# Substitutions in a minibinder against an EthD domain-containing protein

The target is an EthD domain-containing protein from Alphaproteobacteria.

Target sequence: MVKLTYIIFPRPDLDREEARRRWMEDHGALMEKHAATLRVARYVQTPHVADPLEEVMASARGIECRSPLGMAEIYWASREDLEFSFQDRDGRRAYRELVEDEKRFATATLSPWLGSEREVIAHGAGA

Starting minibinder: MDFREYVSRLRRVKAGGPGAAEEFVRLYREAFSGSNEEFDRLLDAAEEAGISDREIFELLIAA

Every structure and outcome here is a computational prediction, and no binding has been measured.

## Variant 1: D40→E, D44→L, D53→L

In the starting design, the first incumbent, binder residues D40, D44 and D53 form salt bridges with target R93, R89 and R92, respectively. D53 also has a backbone hydrogen bond with R92. Replacing all three is predicted to weaken binding greatly. The variant cannot be placed reliably on the target. Leucine cannot pair with arginine's charge, a plausible cause, though the longer E40 may contribute.

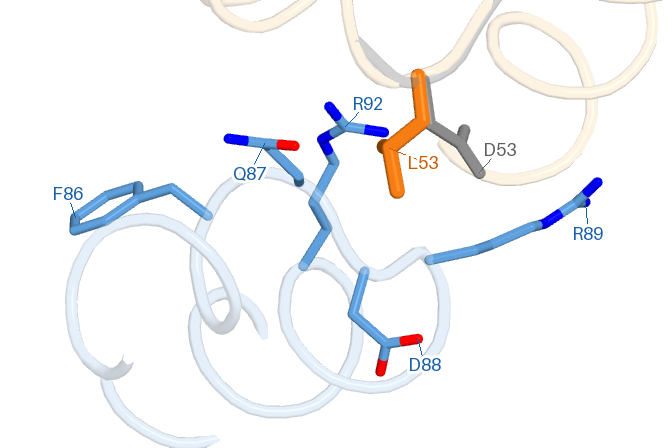
D53→L overlaid on the incumbent's pose, with the old side chain gray, the new one orange and target F86, Q87, D88, R89 and R92 blue. These views use one predicted model apiece and draw its polar contacts as dashes; the text counts only contacts that most of the models share.

## Variant 2: N36→E, F39→Y, I56→K

On binder helix 3, N36 hydrogen-bonds to target R96 and F39 lies against R92 and R96. I56 meets R92 from helix 4. This variant is expected to be a much weaker binder. Its position on the target is uncertain. Lysine beside R92 could be repulsive, and the tyrosine hydroxyl could crowd the packing, but these effects are not separated.

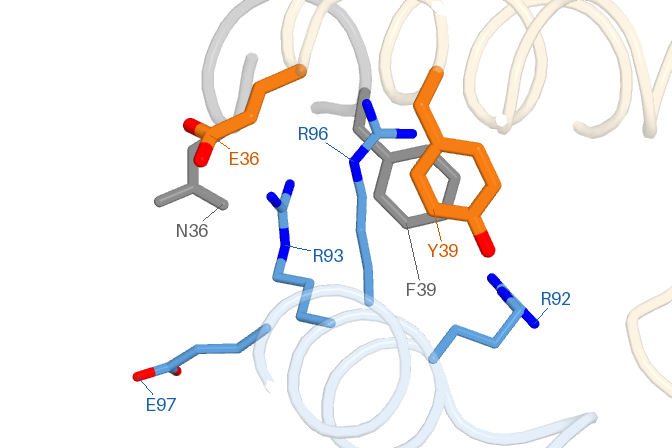
F39→Y and N36→E beside target R92, R93, R96 and E97.

## Variant 3: F39→I, D44→Q, D53→S

The binder's F39 ring rests on target R92 and R96, while D44 and D53 pair with R89 and R92. The combination is computed to be strongly unfavorable. No dependable binding geometry emerges, perhaps because the variant gives up both negative charge and a flat aromatic face, features that suit arginine.

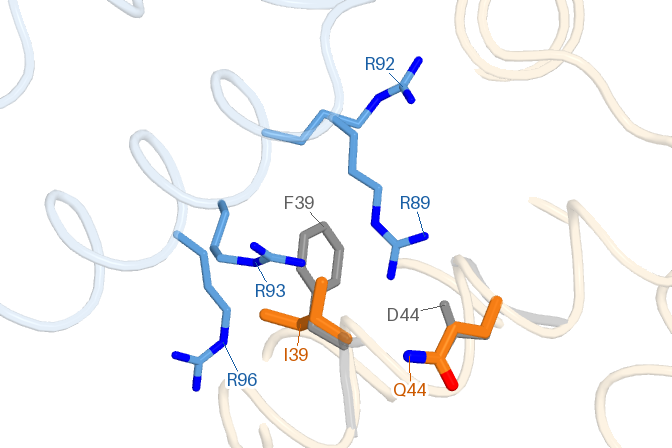
F39→I and D44→Q overlaid on the incumbent's pose, with target R89, R92, R93 and R96.

## Variant 4: F32→W, L43→V, E47→V

F32, on binder helix 2, nestles against target Y95, R96 and V99 and has a backbone hydrogen bond with R96. Binder L43 leans on target R89, and E47 forms a salt bridge with it. The substitutions are predicted to weaken binding. The new contacts are too uncertain to read, so the cause could be added bulk at position 32, poorer coverage of R89 by the short valines, or both.

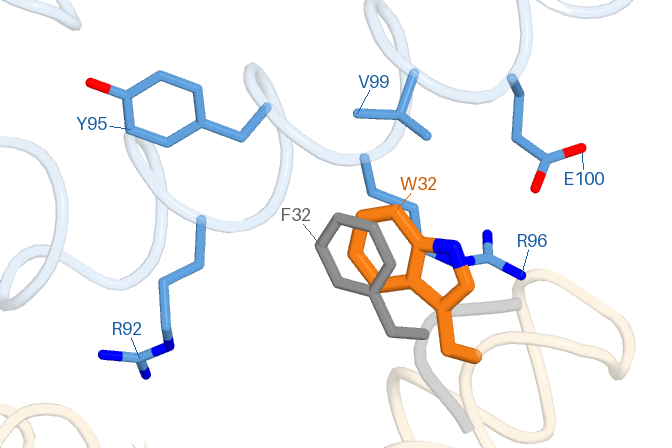
F32→W among target R92, Y95, R96, V99 and E100.

## Variant 5: S33→D

Binder S33, at the end of helix 2, only grazes target E100 and K103. Aspartate here is predicted to strengthen binding greatly, and the variant becomes the incumbent. D33 stays peripheral, brushing target R96, E100 and K103. Elsewhere, binder D40 gains a salt bridge with target R89 as E47 loses its own. These contacts do not explain so large a gain, although extra negative charge may suit this arginine-rich surface.

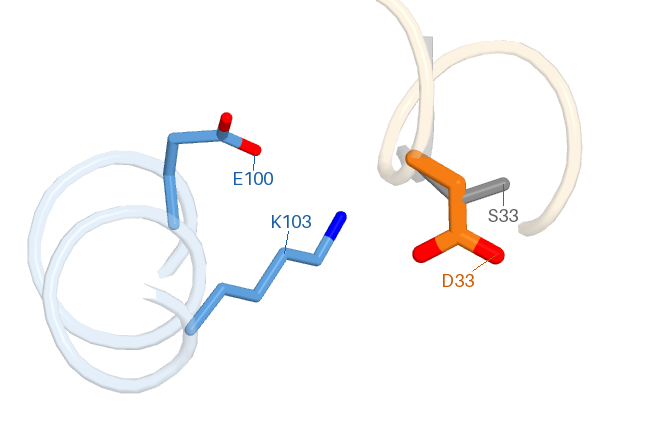
S33→D near target E100 and K103.

## Variant 6: D40→N, L43→Y, D53→T

Binder D40 now bridges target R89 and R93, L43 sits against R89, and D53 holds R92 through a salt bridge and a backbone hydrogen bond. A far weaker binder is expected from these substitutions. The complex has no well-defined arrangement. Neutralizing the aspartates is a likely cause, with the bulk of Y43 a possible further cost.

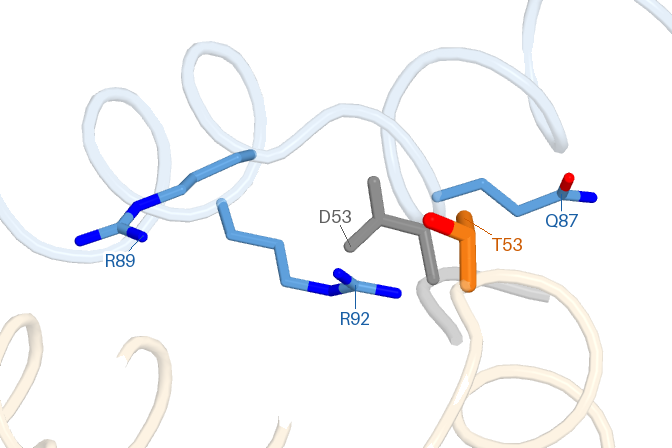
D53→T overlaid on the incumbent's pose, with target Q87, R89 and R92.

## Variant 7: D40→T

The only residue changed is binder D40, the salt-bridge partner of target R89 and R93. Threonine is computed to be unfavorable. T40 hardly reaches either arginine, and binder L43 loses its packing against R89, although E47 regains its salt bridge there. This isolated substitution suggests that the carboxylate at position 40 supplies an attraction that a hydroxyl cannot replace.

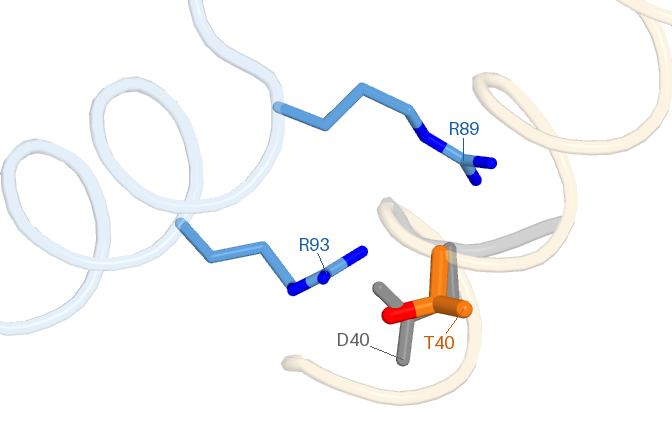
D40→T with target R89 and R93.

## Variant 8: N36→R, L43→M, E47→K

Binder N36 hydrogen-bonds to target R93 and R96 and also lies against R93. L43 contacts target R89, which E47 only skims. Together the substitutions are predicted to weaken binding sharply. No trustworthy placement results. Arginine and lysine bring positive charge toward an already positive surface, so repulsion is a reasonable inference.

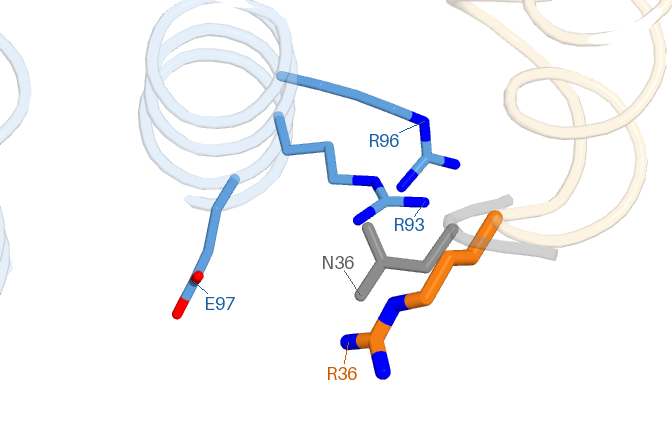
N36→R beside target R93, R96 and E97.

## Variant 9: F32→Q

Glutamine replaces the binder ring that rests against target Y95, R96 and V99. This single substitution is computed to be highly unfavorable. The binder no longer has a clear seat on the target. A flexible polar amide is probably a poor match for the surface formed by tyrosine, valine and the hydrocarbon stem of arginine.

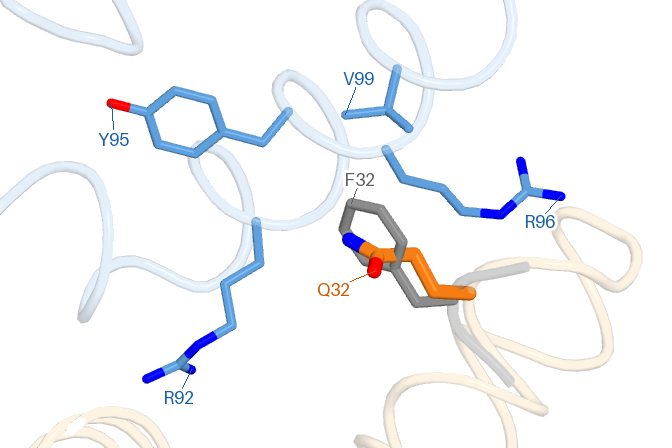
F32→Q among target R92, Y95, R96 and V99.

## Variant 10: V25→A, N36→S, L43→E

Binder V25, on helix 2, has no persistent contact with the target. N36 hydrogen-bonds to target R93 and R96, and L43 lies along R89. The variant is expected to be a much stronger binder and becomes the incumbent, carrying these substitutions forward with D33.

E43 keeps the packing against R89 and adds a salt bridge with target R92. S36 only brushes R96, and A25 stays off the interface. Binder E47 recovers its salt bridge with R89 while D40 loses that pairing, and the backbone hydrogen bonds of S35 with R96 and D53 with R92 disappear. Glutamate offers an appealing explanation, since its stem can pack while its tip pairs with a charge, but its share of the gain is not isolated.

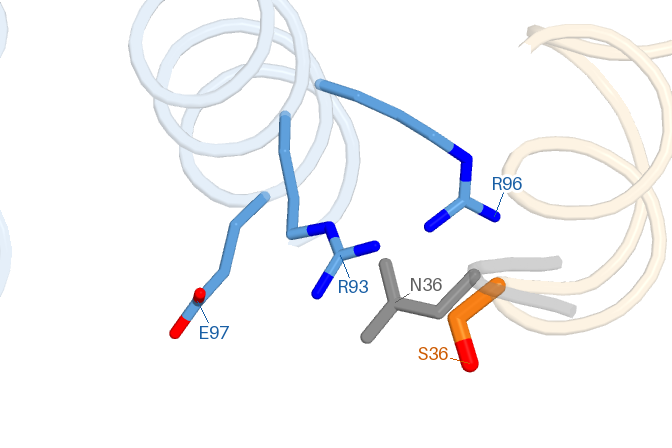
N36→S near target R93, R96 and E97.

## Variant 11: F32→W

Binder F32 still contacts target Y95, R96 and V99, and this time tryptophan replaces it with no accompanying change. The substitution is predicted to weaken binding. W32 retains the same partners and the backbone hydrogen bond with R96, but binder Y28 loses its packing against target R92. The larger ring may fit only at the expense of its neighbor on helix 2.

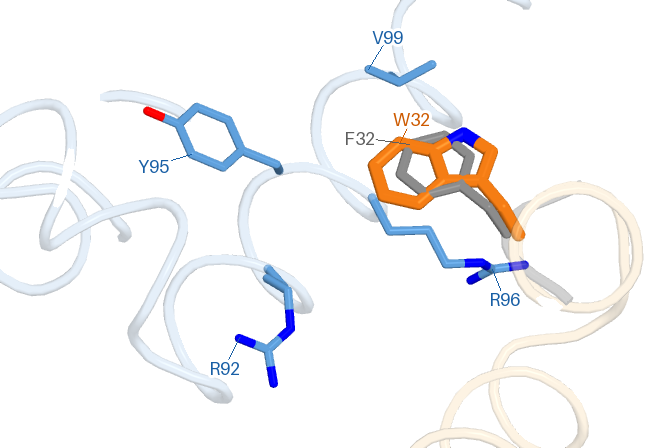
F32→W with target R92, Y95, R96 and V99.

## Variant 12: G34→W, D40→Q, F57→Y

Binder loop residue G34 makes a backbone hydrogen bond with target R96, and D40 pairs with R93. F57, on helix 4, covers target E83, F86 and Q87. The set is computed to be unfavorable.

W34 and Y57 preserve the earlier contacts, while Q40 trades the salt bridge for a hydrogen bond. Binder F32 picks up target F86 and R92 but loses V99 and its backbone bond with R96. Binder Y28 leaves R92, and D33 gains a backbone hydrogen bond with target K103. Either the lost charge or the altered seating of helix 2 could be responsible.

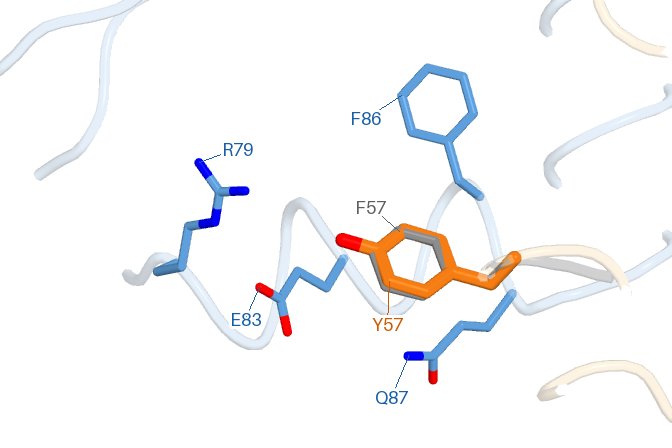
F57→Y beside target R79, E83, F86 and Q87.

## Variant 13: F32→W, D40→V, R54→Q

In the incumbent, F32 sits on target Y95, R96 and V99, D40 pairs with R93, and R54 makes only glancing contact with Q87. A much weaker binder is expected. W32 keeps its partners, V40 rests against R93, and Q54 hydrogen-bonds to Q87. Target R93 also gains packing from binder F39 and a salt bridge from E43. These contacts do not account for the large loss, though it agrees with the single substitutions at positions 32 and 40.

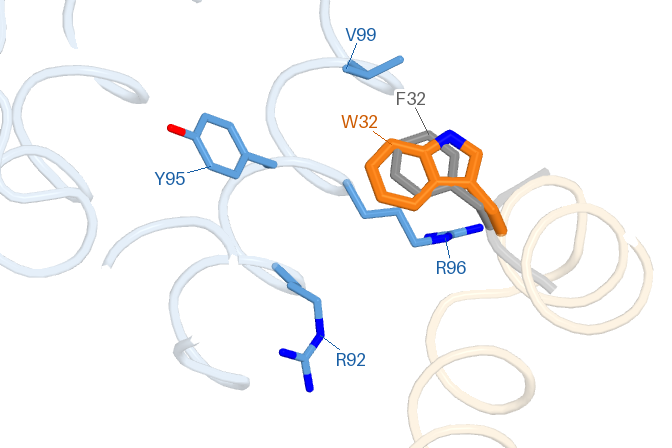
F32→W shown against target R92, Y95, R96 and V99.

## Variant 14: Y28→W, E43→I, D53→S

These binder residues converge on target R92, Y28 by packing and E43 and D53 by salt bridges. E43 also lies against target R89, and D53 against Q87. Changing them together is predicted to weaken binding severely. The binding geometry is unresolved. R92 is deprived of its acidic partners, a likely cost, while the effect of W28 alone is unknown.

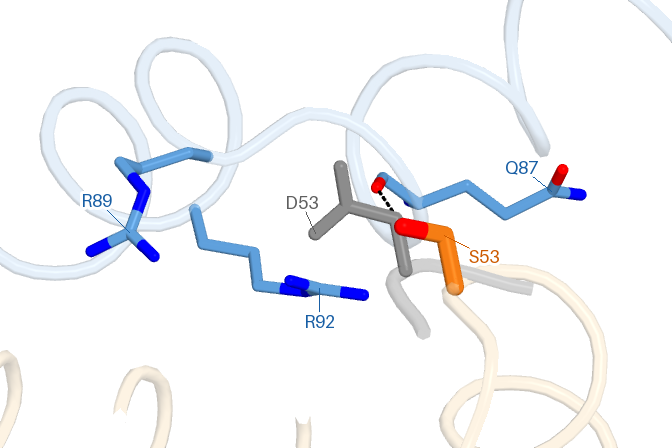
D53→S near target Q87, R89 and R92.

## Variant 15: S36→D

Binder S36, at the start of helix 3, has only marginal contact with target R96. Aspartate is computed to be roughly neutral, so the incumbent keeps serine. D36 forms a salt bridge with R96, and binder S35 regains its backbone hydrogen bond there. The cost of stripping water from the charged groups may offset the added attraction.

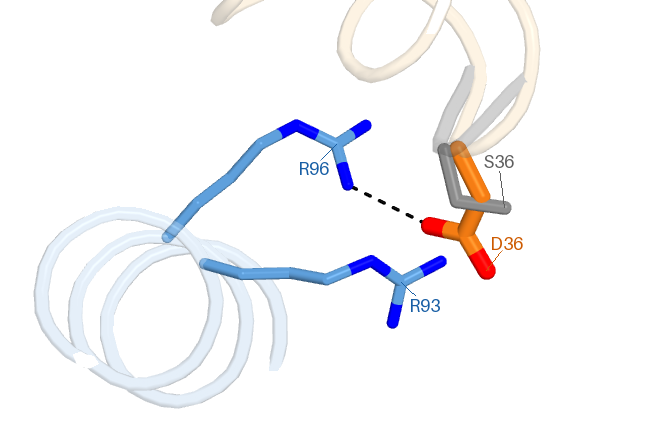
S36→D with target R93 and R96.

## Variant 16: F32→I, S35→W, D44→Y

Binder F32 lies across target Y95, R96 and V99, loop residue S35 grazes R96, and D44 pairs with R89. The substitutions are computed to be very unfavorable. I32 only skims target R96, V99 and K103, and Y44 scarcely reaches R89 and R93. W35 makes a backbone hydrogen bond with R96, while binder F39 gains packing against R93 and E43 a salt bridge with R89. These additions apparently cannot repay the lost ring packing and D44 salt bridge.

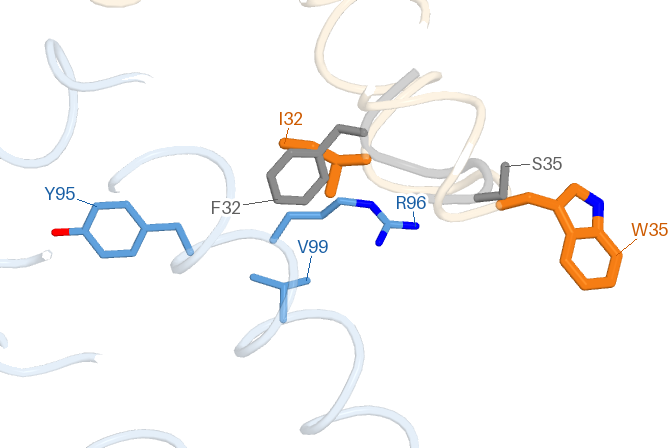
F32→I and S35→W beside target Y95, R96 and V99.

## Variant 17: F39→T, D44→W, I56→D

Binder F39 and I56 both press against target R92, F39 also meets R96, and D44 pairs with R89. This variant is expected to be a far weaker binder. It cannot be positioned with any certainty. An acid near R92 might seem attractive, but the result suggests that it cannot make up for removing nonpolar packing and the D44 charge together.

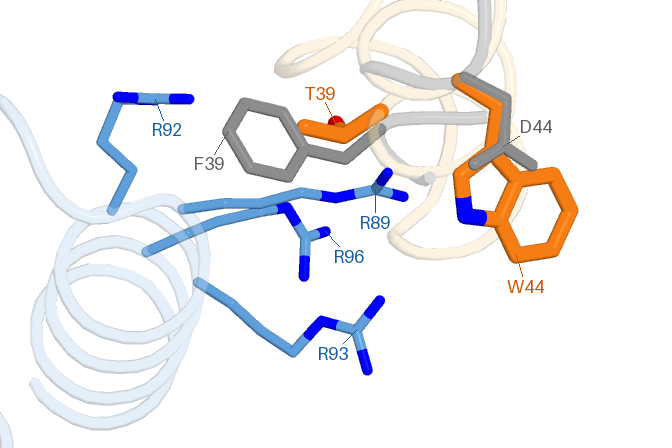
F39→T and D44→W overlaid on the incumbent's pose, with target R89, R92, R93 and R96.

## The design with V25→A, S33→D, N36→S and L43→E

Variant 10 is the best design overall. It is expected to be a much stronger binder than the starting design, and its interface is predicted with confidence.

Final sequence: MDFREYVSRLRRVKAGGPGAAEEFARLYREAFDGSSEEFDRLEDAAEEAGISDREIFELLIAA

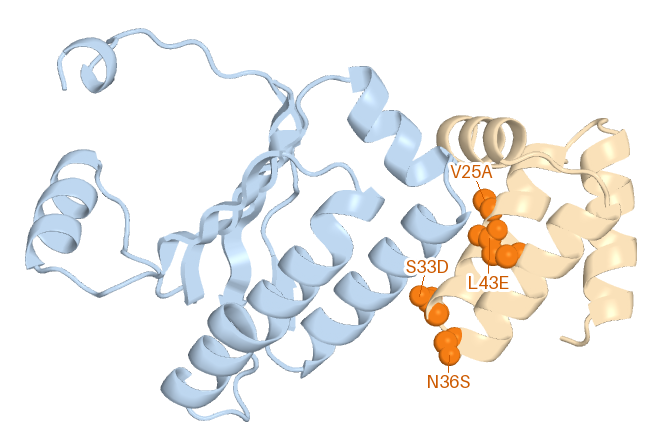
The whole final complex, with the target pale blue, the binder pale orange and the side chains from V25→A, S33→D, N36→S and L43→E as orange spheres.

## What this target wants from a binder

The predictions favor an acidic face opposite the target's helical arginines. Binder D44 and E47 pair with target R89, E43 and D53 with R92, and D40 with R93. Single substitutions support aspartate at position 40 and at the peripheral position 33, whereas evidence for the other acids comes from combined changes. More charge is not always rewarded, since serine and aspartate fare about equally at position 36.

The predictions also favor well-fitted nonpolar side chains. Phenylalanine at binder position 32 suits target Y95, R96 and V99 better than tryptophan or glutamine, and F32 and G34 hold R96 through backbone hydrogen bonds. Binder Y28, F39 and I56 pack around target R92, and F57 covers target E83, F86 and Q87, though none of these binder positions is varied alone.

On this computed evidence, the changes to avoid are neutralizing the paired acids, placing lysine or arginine opposite the target's arginines, enlarging or removing the ring at position 32, and making positions 39 and 56 polar.